# A nanobody against the helical face of an HMA domain

A helical surface that mixes aliphatic side chains with charged ones poses a chemical problem: a binder has to cover the nonpolar patches without stranding charges away from water or a partner. The target here, an HMA domain-containing protein from Candidatus Collierbacteria, presented such a face.

Target sequence: MKINNLSFLINDMHCKSCIKIIEATLSEIPGVKITDSDFKKKTVSITYNIDTTTPEILINTIKEIGYKAEIV

Starting nanobody: EVQLQASGGGLVQPGGSLRLSCAASGIDIEFFLLSWYRQAPGKQREVVATIFRSGFIFYQDSVEGRFTISRDMAKNTVYLQMNSLKPEDTAVYFCNALKLGSSVTSYWGQGTQVTVSS

Co-folded model of the target and the binder:
Amino acid sequence: MKINNLSFLINDMHCKSCIKIIEATLSEIPGVKITDSDFKKKTVSITYNIDTTTPEILINTIKEIGYKAEIV
Amino acid sequence: EVQLQASGGGLVQPGGSLRLSCAASGIDIEFFLLSWYRQAPGKQREVVATIFRSGFIFYQDSVEGRFTISRDMAKNTVYLQMNSLKPEDTAVYFCNALKLGSSVTSYWGQGTQVTVSS
Repeated sequence: MKINNLSFLINDMHCKSCIKIIEATLSEIPGVKITDSDFKKKTVSITYNIDTTTPEILINTIKEIGYKAEIV
Repeated sequence: EVQLQASGGGLVQPGGSLRLSCAASGIDIEFFLLSWYRQAPGKQREVVATIFRSGFIFYQDSVEGRFTISRDMAKNTVYLQMNSLKPEDTAVYFCNALKLGSSVTSYWGQGTQVTVSS
């Protein structure tokens, strides 16, 4: 089992509640754990299990709830 | 064919209440994250409330304490009870069903107009 780190920049996060929904939604994905978030920097950092998900699935999840994520 | 049928919108005075319904067919809502979104003219669509498969509920800050999301598994329907309505709640409201797993699947309902004005 292998765990990778990933950080997202989400520039269209305009309110603090935006970070809550992003964190909660990502946490629904098997093998994902939130490690840090920073509303001022517009970043969310996670670990994920490479056997259960991919960066593409994570970006698409954020997109489906209305935000645009870039890997940094 | 998957359909999400949103209804219950209308014109209401400030302080009034409306209950939105979103009846699903072609999916079982138990396996989905269920959300209400809204979009005011000239603005981006924004999440209003989400009920997660576990029953955990998220509300946007501006509606918390006034709106209640719920689901009825037997009727395969999700609801949004909107109380203490304000002019800034005026928007088209959309329901959404999202399934997360080895892929991301999303379904959207047709919008229902909510207008809050005197």

All structures and outcomes below were computed, and none was confirmed by experiment.

In the starting model, binder Phe52 lay across target Ile21, Ala24, Thr25 and Glu28, while binder Leu100 met target Ile29 and Thr61. Target Glu28 formed a salt bridge with binder Arg53, and target Glu64 a hydrogen bond with binder Ser106. Each design was built on and compared with the baseline, the best sequence up to that point.

## Contacts across the CDR loops

L33I, L100D and S106A on the binder: predicted binding down against the baseline. The original residues had met target Glu28, the Ile29/Thr61 patch and Glu64, respectively. The variant could not be placed reliably, so its contacts were unknown. A carboxylate beside Ile29 and the removal of the serine hydroxyl were both plausible costs.

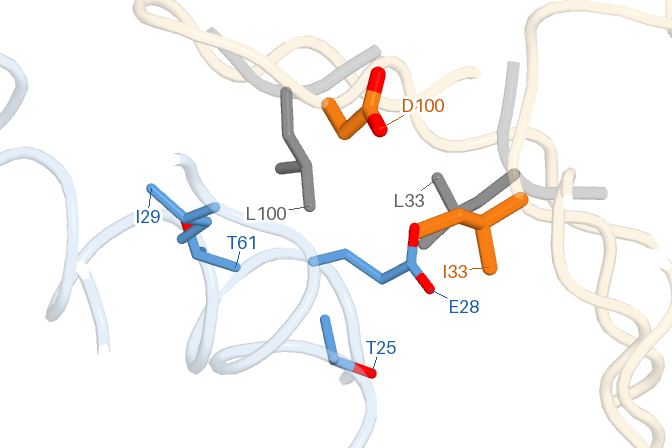
L100D and L33I, with old side chains gray, new ones orange, and target Thr25, Glu28, Ile29 and Thr61 blue. The close-ups each come from a single predicted structure, whose polar contacts are dashed; a bond that most other predictions lack is treated as absent in the text.

With F58M, V104N and S106H, affinity was expected to decrease sharply. Binder Phe58 had covered target Ser17 and Ile21, and binder Val104 and Ser106 had both engaged target Glu64. No dependable complex emerged, perhaps because both ends of the interface were disturbed at once.

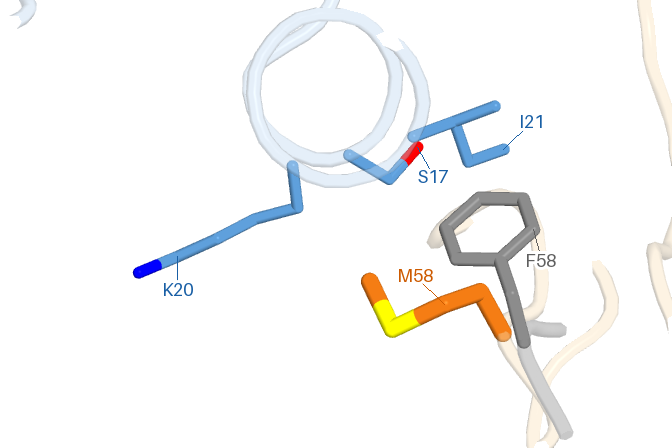
F58M beside target Ser17, Lys20 and Ile21.

For the F56A and F58H variant, predicted affinity held steady, and the baseline stayed. Binder Ala56 lost touch with target Ala24, while His58 met Ile21 and Ala24 instead of Ser17 and Ile21. Binder Asp61 gained a backbone hydrogen bond to target Ser17, but binder Thr50 and Phe52 left Ile21. Gains and losses may have cancelled.

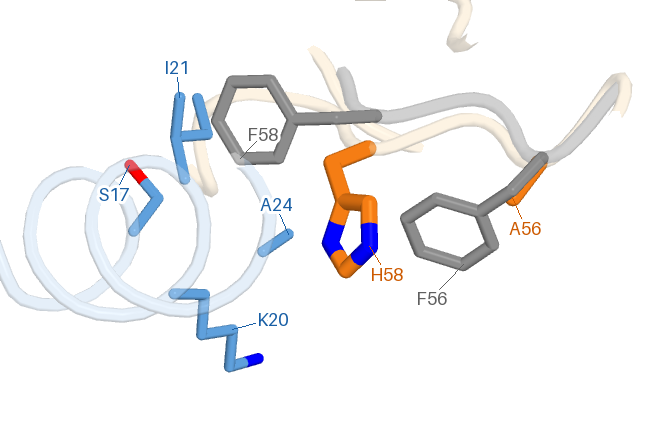
F58H and F56A near target Ser17, Lys20, Ile21 and Ala24.

The prediction flagged F56Y, F58R and G101F for a possible affinity loss. The phenylalanines had covered target Ala24, Ser17 and Ile21, and the glycine had grazed Ile57. The new arrangement was uncertain, though arginine near target Lys20 could have been repelled.

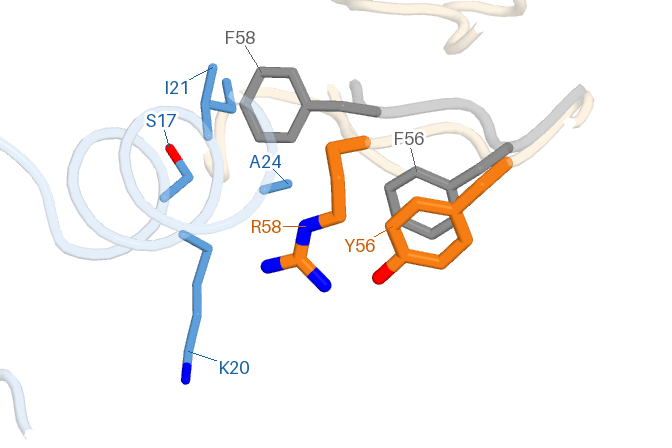
F58R and F56Y near target Ser17, Lys20, Ile21 and Ala24.

According to the prediction, L33P with L100G made the binder worse at holding the target. The leucines had rested against target Glu28, Ile29 and Thr61, and no trustworthy geometry replaced that fit. Glycine removed a nonpolar side chain, while proline may have distorted CDR1.

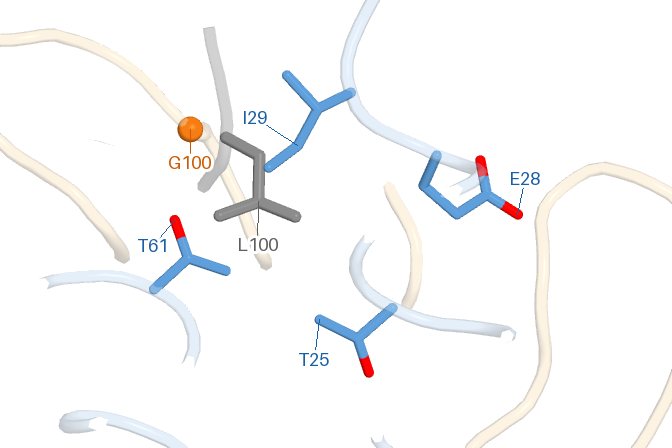
L100G facing target Thr25, Glu28, Ile29 and Thr61.

L33Y and F58D on the binder: predicted binding far down against the baseline. The model found no convincing placement. Tyrosine may have crowded target Glu28 where leucine had fitted, and aspartate was probably a poor replacement for a ring covering target Ile21.

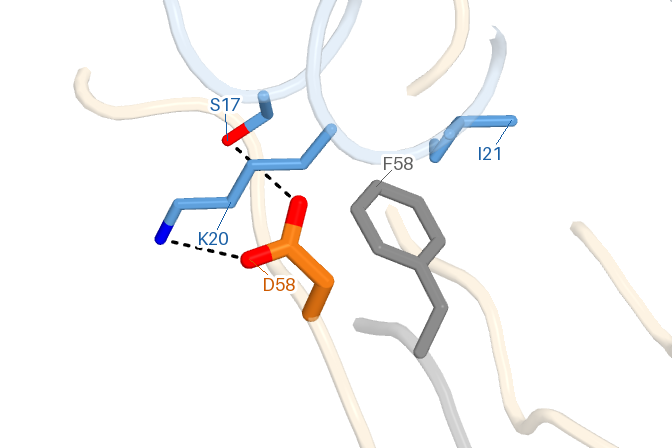
F58D beside target Ser17, Lys20 and Ile21.

With F52L and L100R, affinity was expected to fall steeply. This design shrank the side chain spanning target Ile21 to Glu28 and put a long cation where leucine had met Ile29 and Thr61. Either could have disrupted central packing, but the modelled complex was too uncertain to tell.

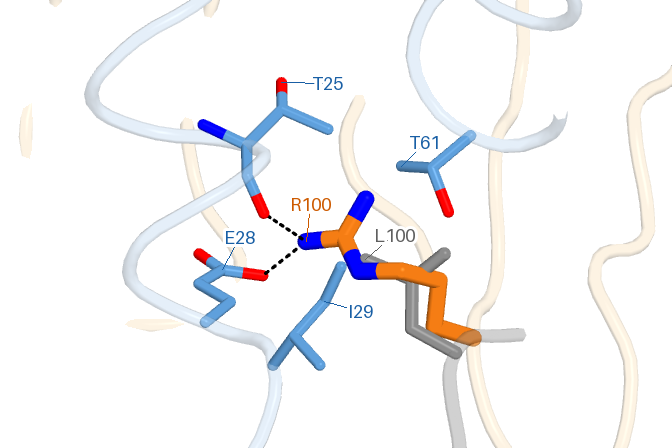
L100R facing target Thr25, Glu28, Ile29 and Thr61.

## CDR3 and the CDR2 flank

For the L100I and S106N variant, computed affinity was about unchanged, and neither substitution was kept. Binder Ile100 retained the contacts with target Ile29 and Thr61. Binder Asn106 still hydrogen-bonded to target Glu64, and also packed against it and bonded to its backbone. The added contacts brought no evident net benefit.

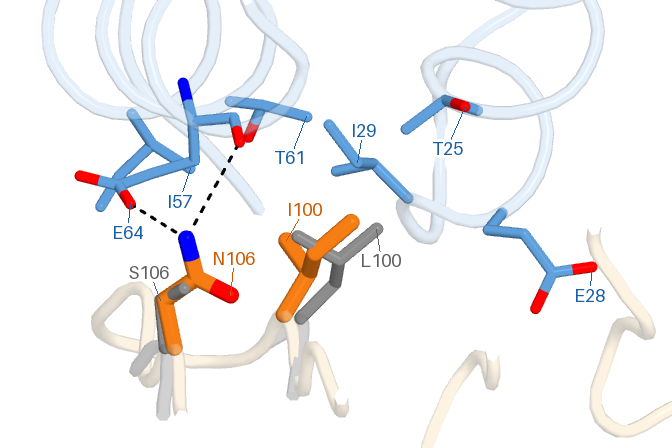
L100I and S106N with target Glu28, Ile29, Thr61 and Glu64.

L33R, F56W and V104Q were flagged for a possible loss of predicted affinity. Their predecessors had contacted target Glu28, Ala24 and Glu64, respectively. All the replacements were larger, and no reliable binding mode appeared, so there was no evidence that arginine paired with the nearby glutamate.

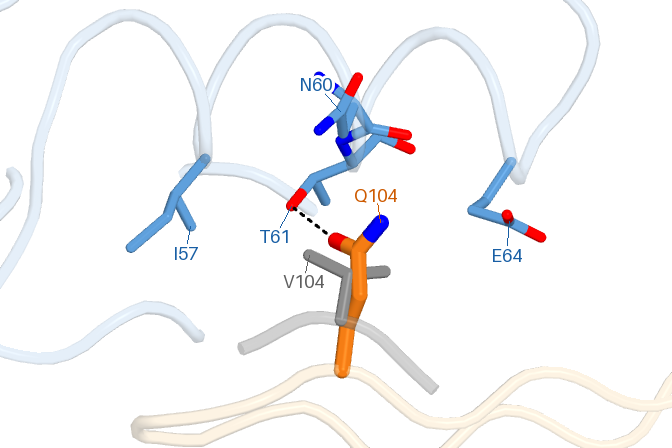
V104Q near target Ile57, Asn60, Thr61 and Glu64.

In the prediction, F58M, L100E and G101A weakened the binder's hold. The former contacts, including those with target Ile21 and Ile29, could not be followed in the uncertain structure. Binder Glu100 may have been unwelcome beside both nonpolar Ile29 and acidic Glu28 of the target.

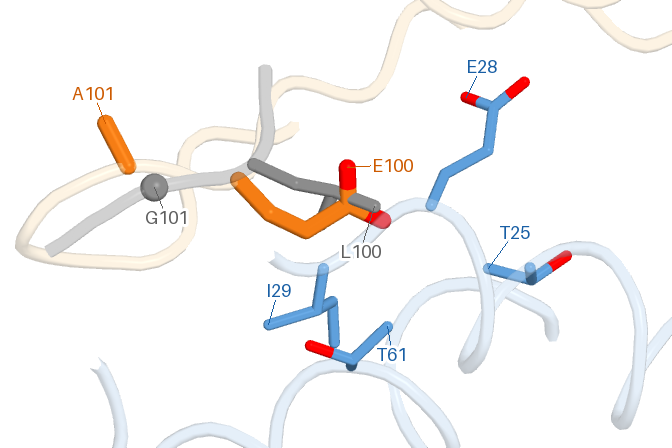
L100E and G101A near target Thr25, Glu28, Ile29 and Thr61.

F58N and L100Q on the binder: modelled binding sharply down against the baseline. Amides replaced the hydrocarbons covering target Ile21 and Ile29, and the binder's position became unclear. Since neither added charge, the result suggested that nonpolar coverage or shape mattered in at least one location.

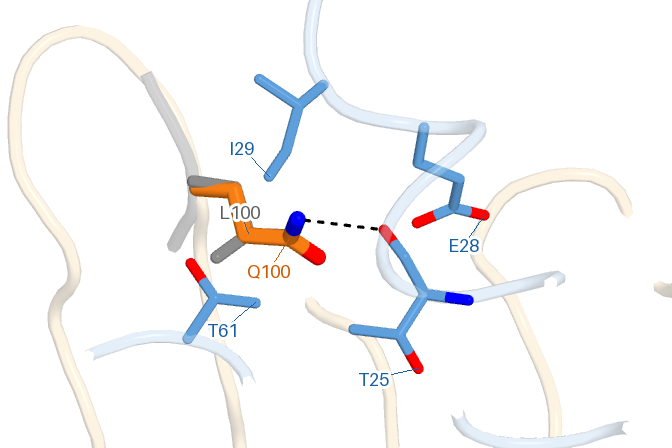
L100Q facing target Thr25, Glu28, Ile29 and Thr61.

With F58L and L100V, affinity was expected to increase, and this design became the baseline. Binder Leu58 kept target Ile21 and exchanged Ser17 for Lys20. Binder Val100 kept target Ile29 and Thr61 and added Glu28. Elsewhere, binder Leu33 gained target Thr25, binder Phe52 lost it, and both Phe52 and binder Thr50 left Ile21. Smaller side chains that were still nonpolar may have let the loops settle better, though neither substitution was tested alone.

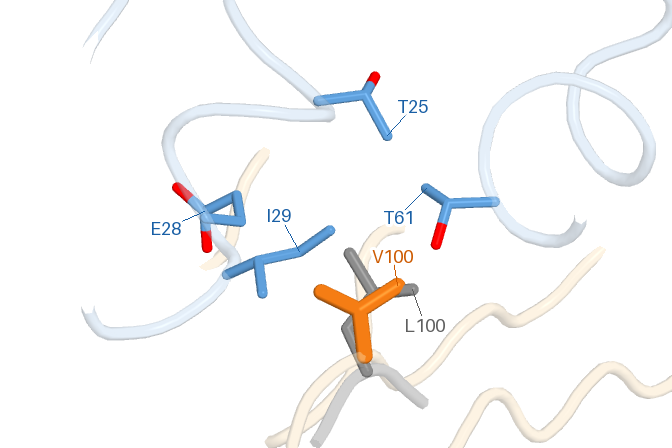
L100V facing target Thr25, Glu28, Ile29 and Thr61.

## The CDR3 tip and the centre of the site

For the G101T and S103G variant, predicted affinity declined. Binder Gly101 had brushed target Ile29, Pro30 and Ile57, whereas threonine made no lasting contact. Binder position 103, previously free of the target, only skimmed Ile57. Binder Asp61 gained target Ser17, and binder Val100 lost target Glu28. These small shifts did not clearly explain the decline.

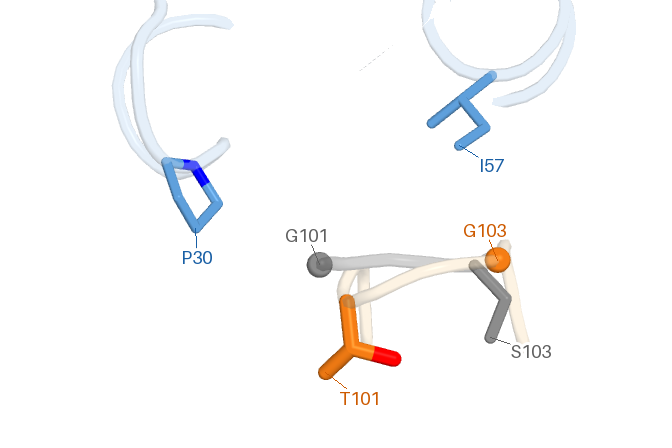
G101T and S103G near target Pro30 and Ile57.

The prediction flagged F52Y and V104I for a large possible affinity gain, and both were carried forward. Binder Tyr52 kept the ring's contacts with target Ala24 and Glu28, regained Thr25, and hydrogen-bonded to Thr25 and the Ile21 backbone. Binder Ile104 retained target Asn60 and Thr61 while trading Glu64 for Ile57.

In the framework, Trp108 gained a hydrogen bond to target Glu64, Asp61 met target Ser17, and Tyr37 lost a hydrogen bond to the backbone of target Ile65. A hydroxyl with polar partners and a better aliphatic match could each have helped, but their shares could not be separated.

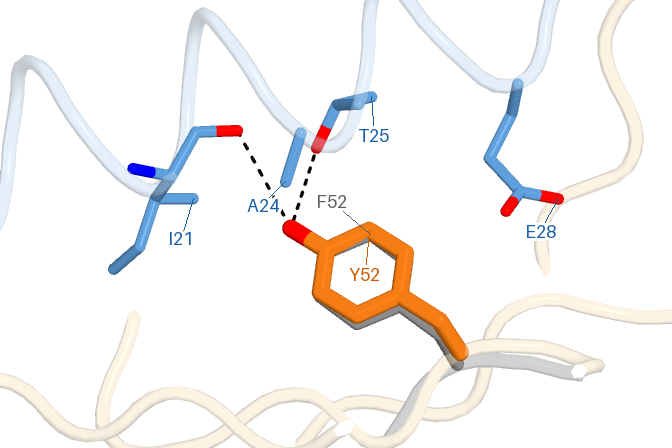
F52Y against target Ile21, Ala24, Thr25 and Glu28.

According to the prediction, L33I, K99R and G101T made the binder better at holding the target, and all entered the baseline. Binder Ile33 kept target Glu28 but lost Thr25. Binder Arg99, like the lysine, made no persistent contact, and Thr101 kept only glancing ones with target Pro30 and Thr52. Binder Arg53 gained packing and a backbone hydrogen bond with Glu28, while binder Val100 left Glu28 and binder Ile104 left target Thr61.

The closer Arg53 pairing may have helped, but the cause remained unclear. L33I and G101T had each appeared in a design that lost ground, a reminder that a group's outcome need not apply to each member.

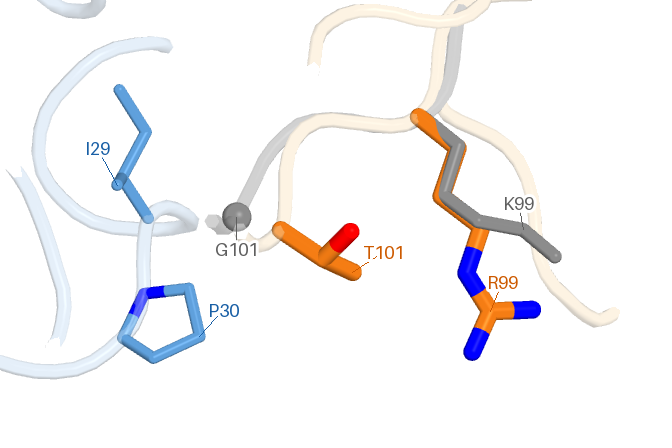
G101T and K99R near target Ile29 and Pro30.

## The rim of the interface

F56Q and S102Y on the binder: predicted binding flat against the baseline, which was retained. Binder Gln56 grazed target Ala24 much as phenylalanine had. Binder Tyr102 rested on target Thr52, where serine had only brushed Thr52 and Ile57. These peripheral contacts appeared to count for little.

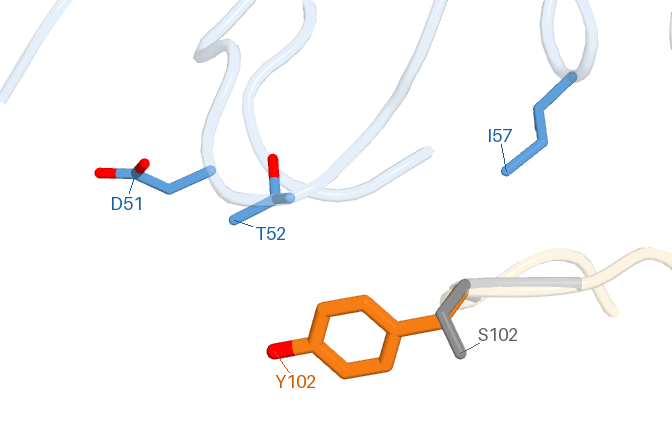
S102Y near target Asp51, Thr52 and Ile57.

With L58S and S106T, affinity was expected to drop substantially. Binder Leu58 had covered target Lys20 and Ile21, and binder Ser106 had hydrogen-bonded to target Glu64. No credible complex was obtained. Serine probably covered Ile21 poorly, and threonine's methyl may have displaced the hydroxyl facing Glu64.

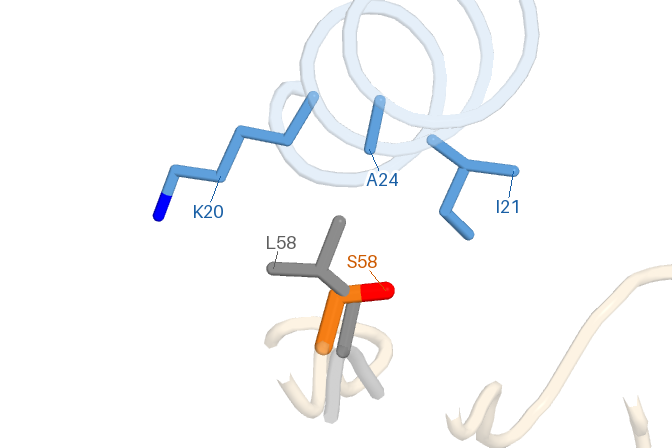
L58S beside target Lys20, Ile21 and Ala24.

For the I104M and S106R variant, computed affinity declined steeply. The isoleucine had lain against target Ile57 and Asn60, and the serine against Glu64. The new contacts could not be determined. Although methionine was nonpolar and arginine complemented the glutamate's charge, these long, flexible side chains may not have fitted.

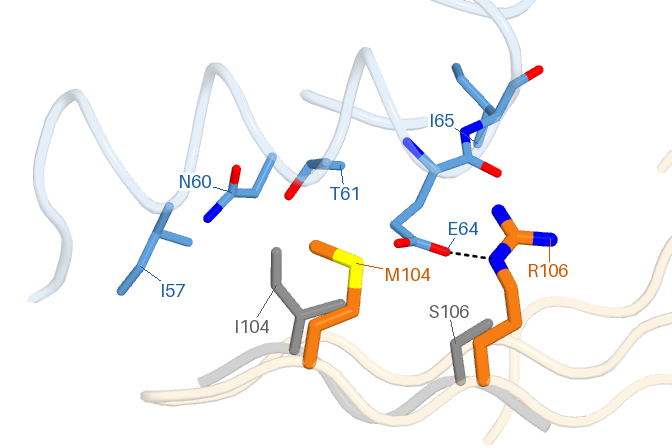
I104M and S106R near target Ile57, Asn60, Glu64 and Ile65.

## The whole interface

The best design carried L33I, F52Y, F58L, K99R, L100V, G101T and V104I. Its predicted binding was far better than that of the starting nanobody, and its interface was modelled with confidence.

Final sequence: EVQLQASGGGLVQPGGSLRLSCAASGIDIEFFILSWYRQAPGKQREVVATIYRSGFILYQDSVEGRFTISRDMAKNTVYLQMNSLKPEDTAVYFCNALRVTSSITSYWGQGTQVTVSS

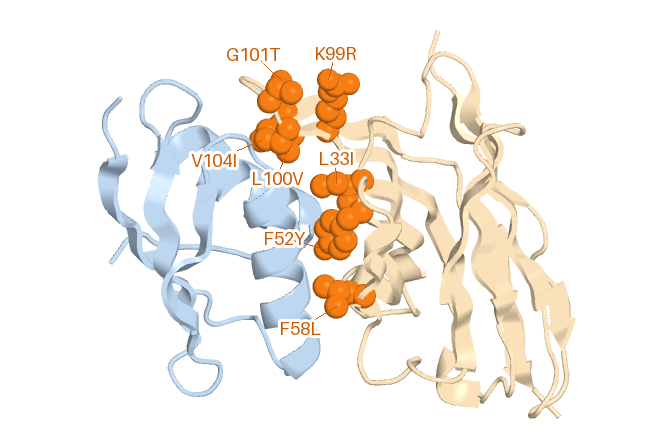
The final complex, with the target pale blue, the binder pale orange and the side chains that differ from the start as orange spheres.

The predictions favored branched aliphatic side chains over the target's isoleucines: binder Leu58 on Ile21, Val100 on Ile29 and Ile104 on Ile57, supported by framework Val47 on Ile21 and Tyr37 on Ile65. At the centre they favored binder Tyr52, combining ring packing with hydrogen bonds. Around it, binder Arg53 and Ile33 met target Glu28, binder Ser106 and Trp108 donated hydrogen bonds to target Glu64, and binder Asp61 engaged the backbone of target Lys16 and Ser17.

Because substitutions always came in groups, the things to avoid were inferences too. The predictions disfavored designs with a charged residue, glutamine or glycine at binder position 100, leucine at 52, or an amide or methionine at 104. At 58, histidine was tolerated, but charged residues, asparagine, serine and methionine appeared only in poorer designs. At 106, only asparagine stood in for serine without a predicted loss. Overall, the predictions favored compact nonpolar cover for the isoleucines and closely fitted polar partners around them.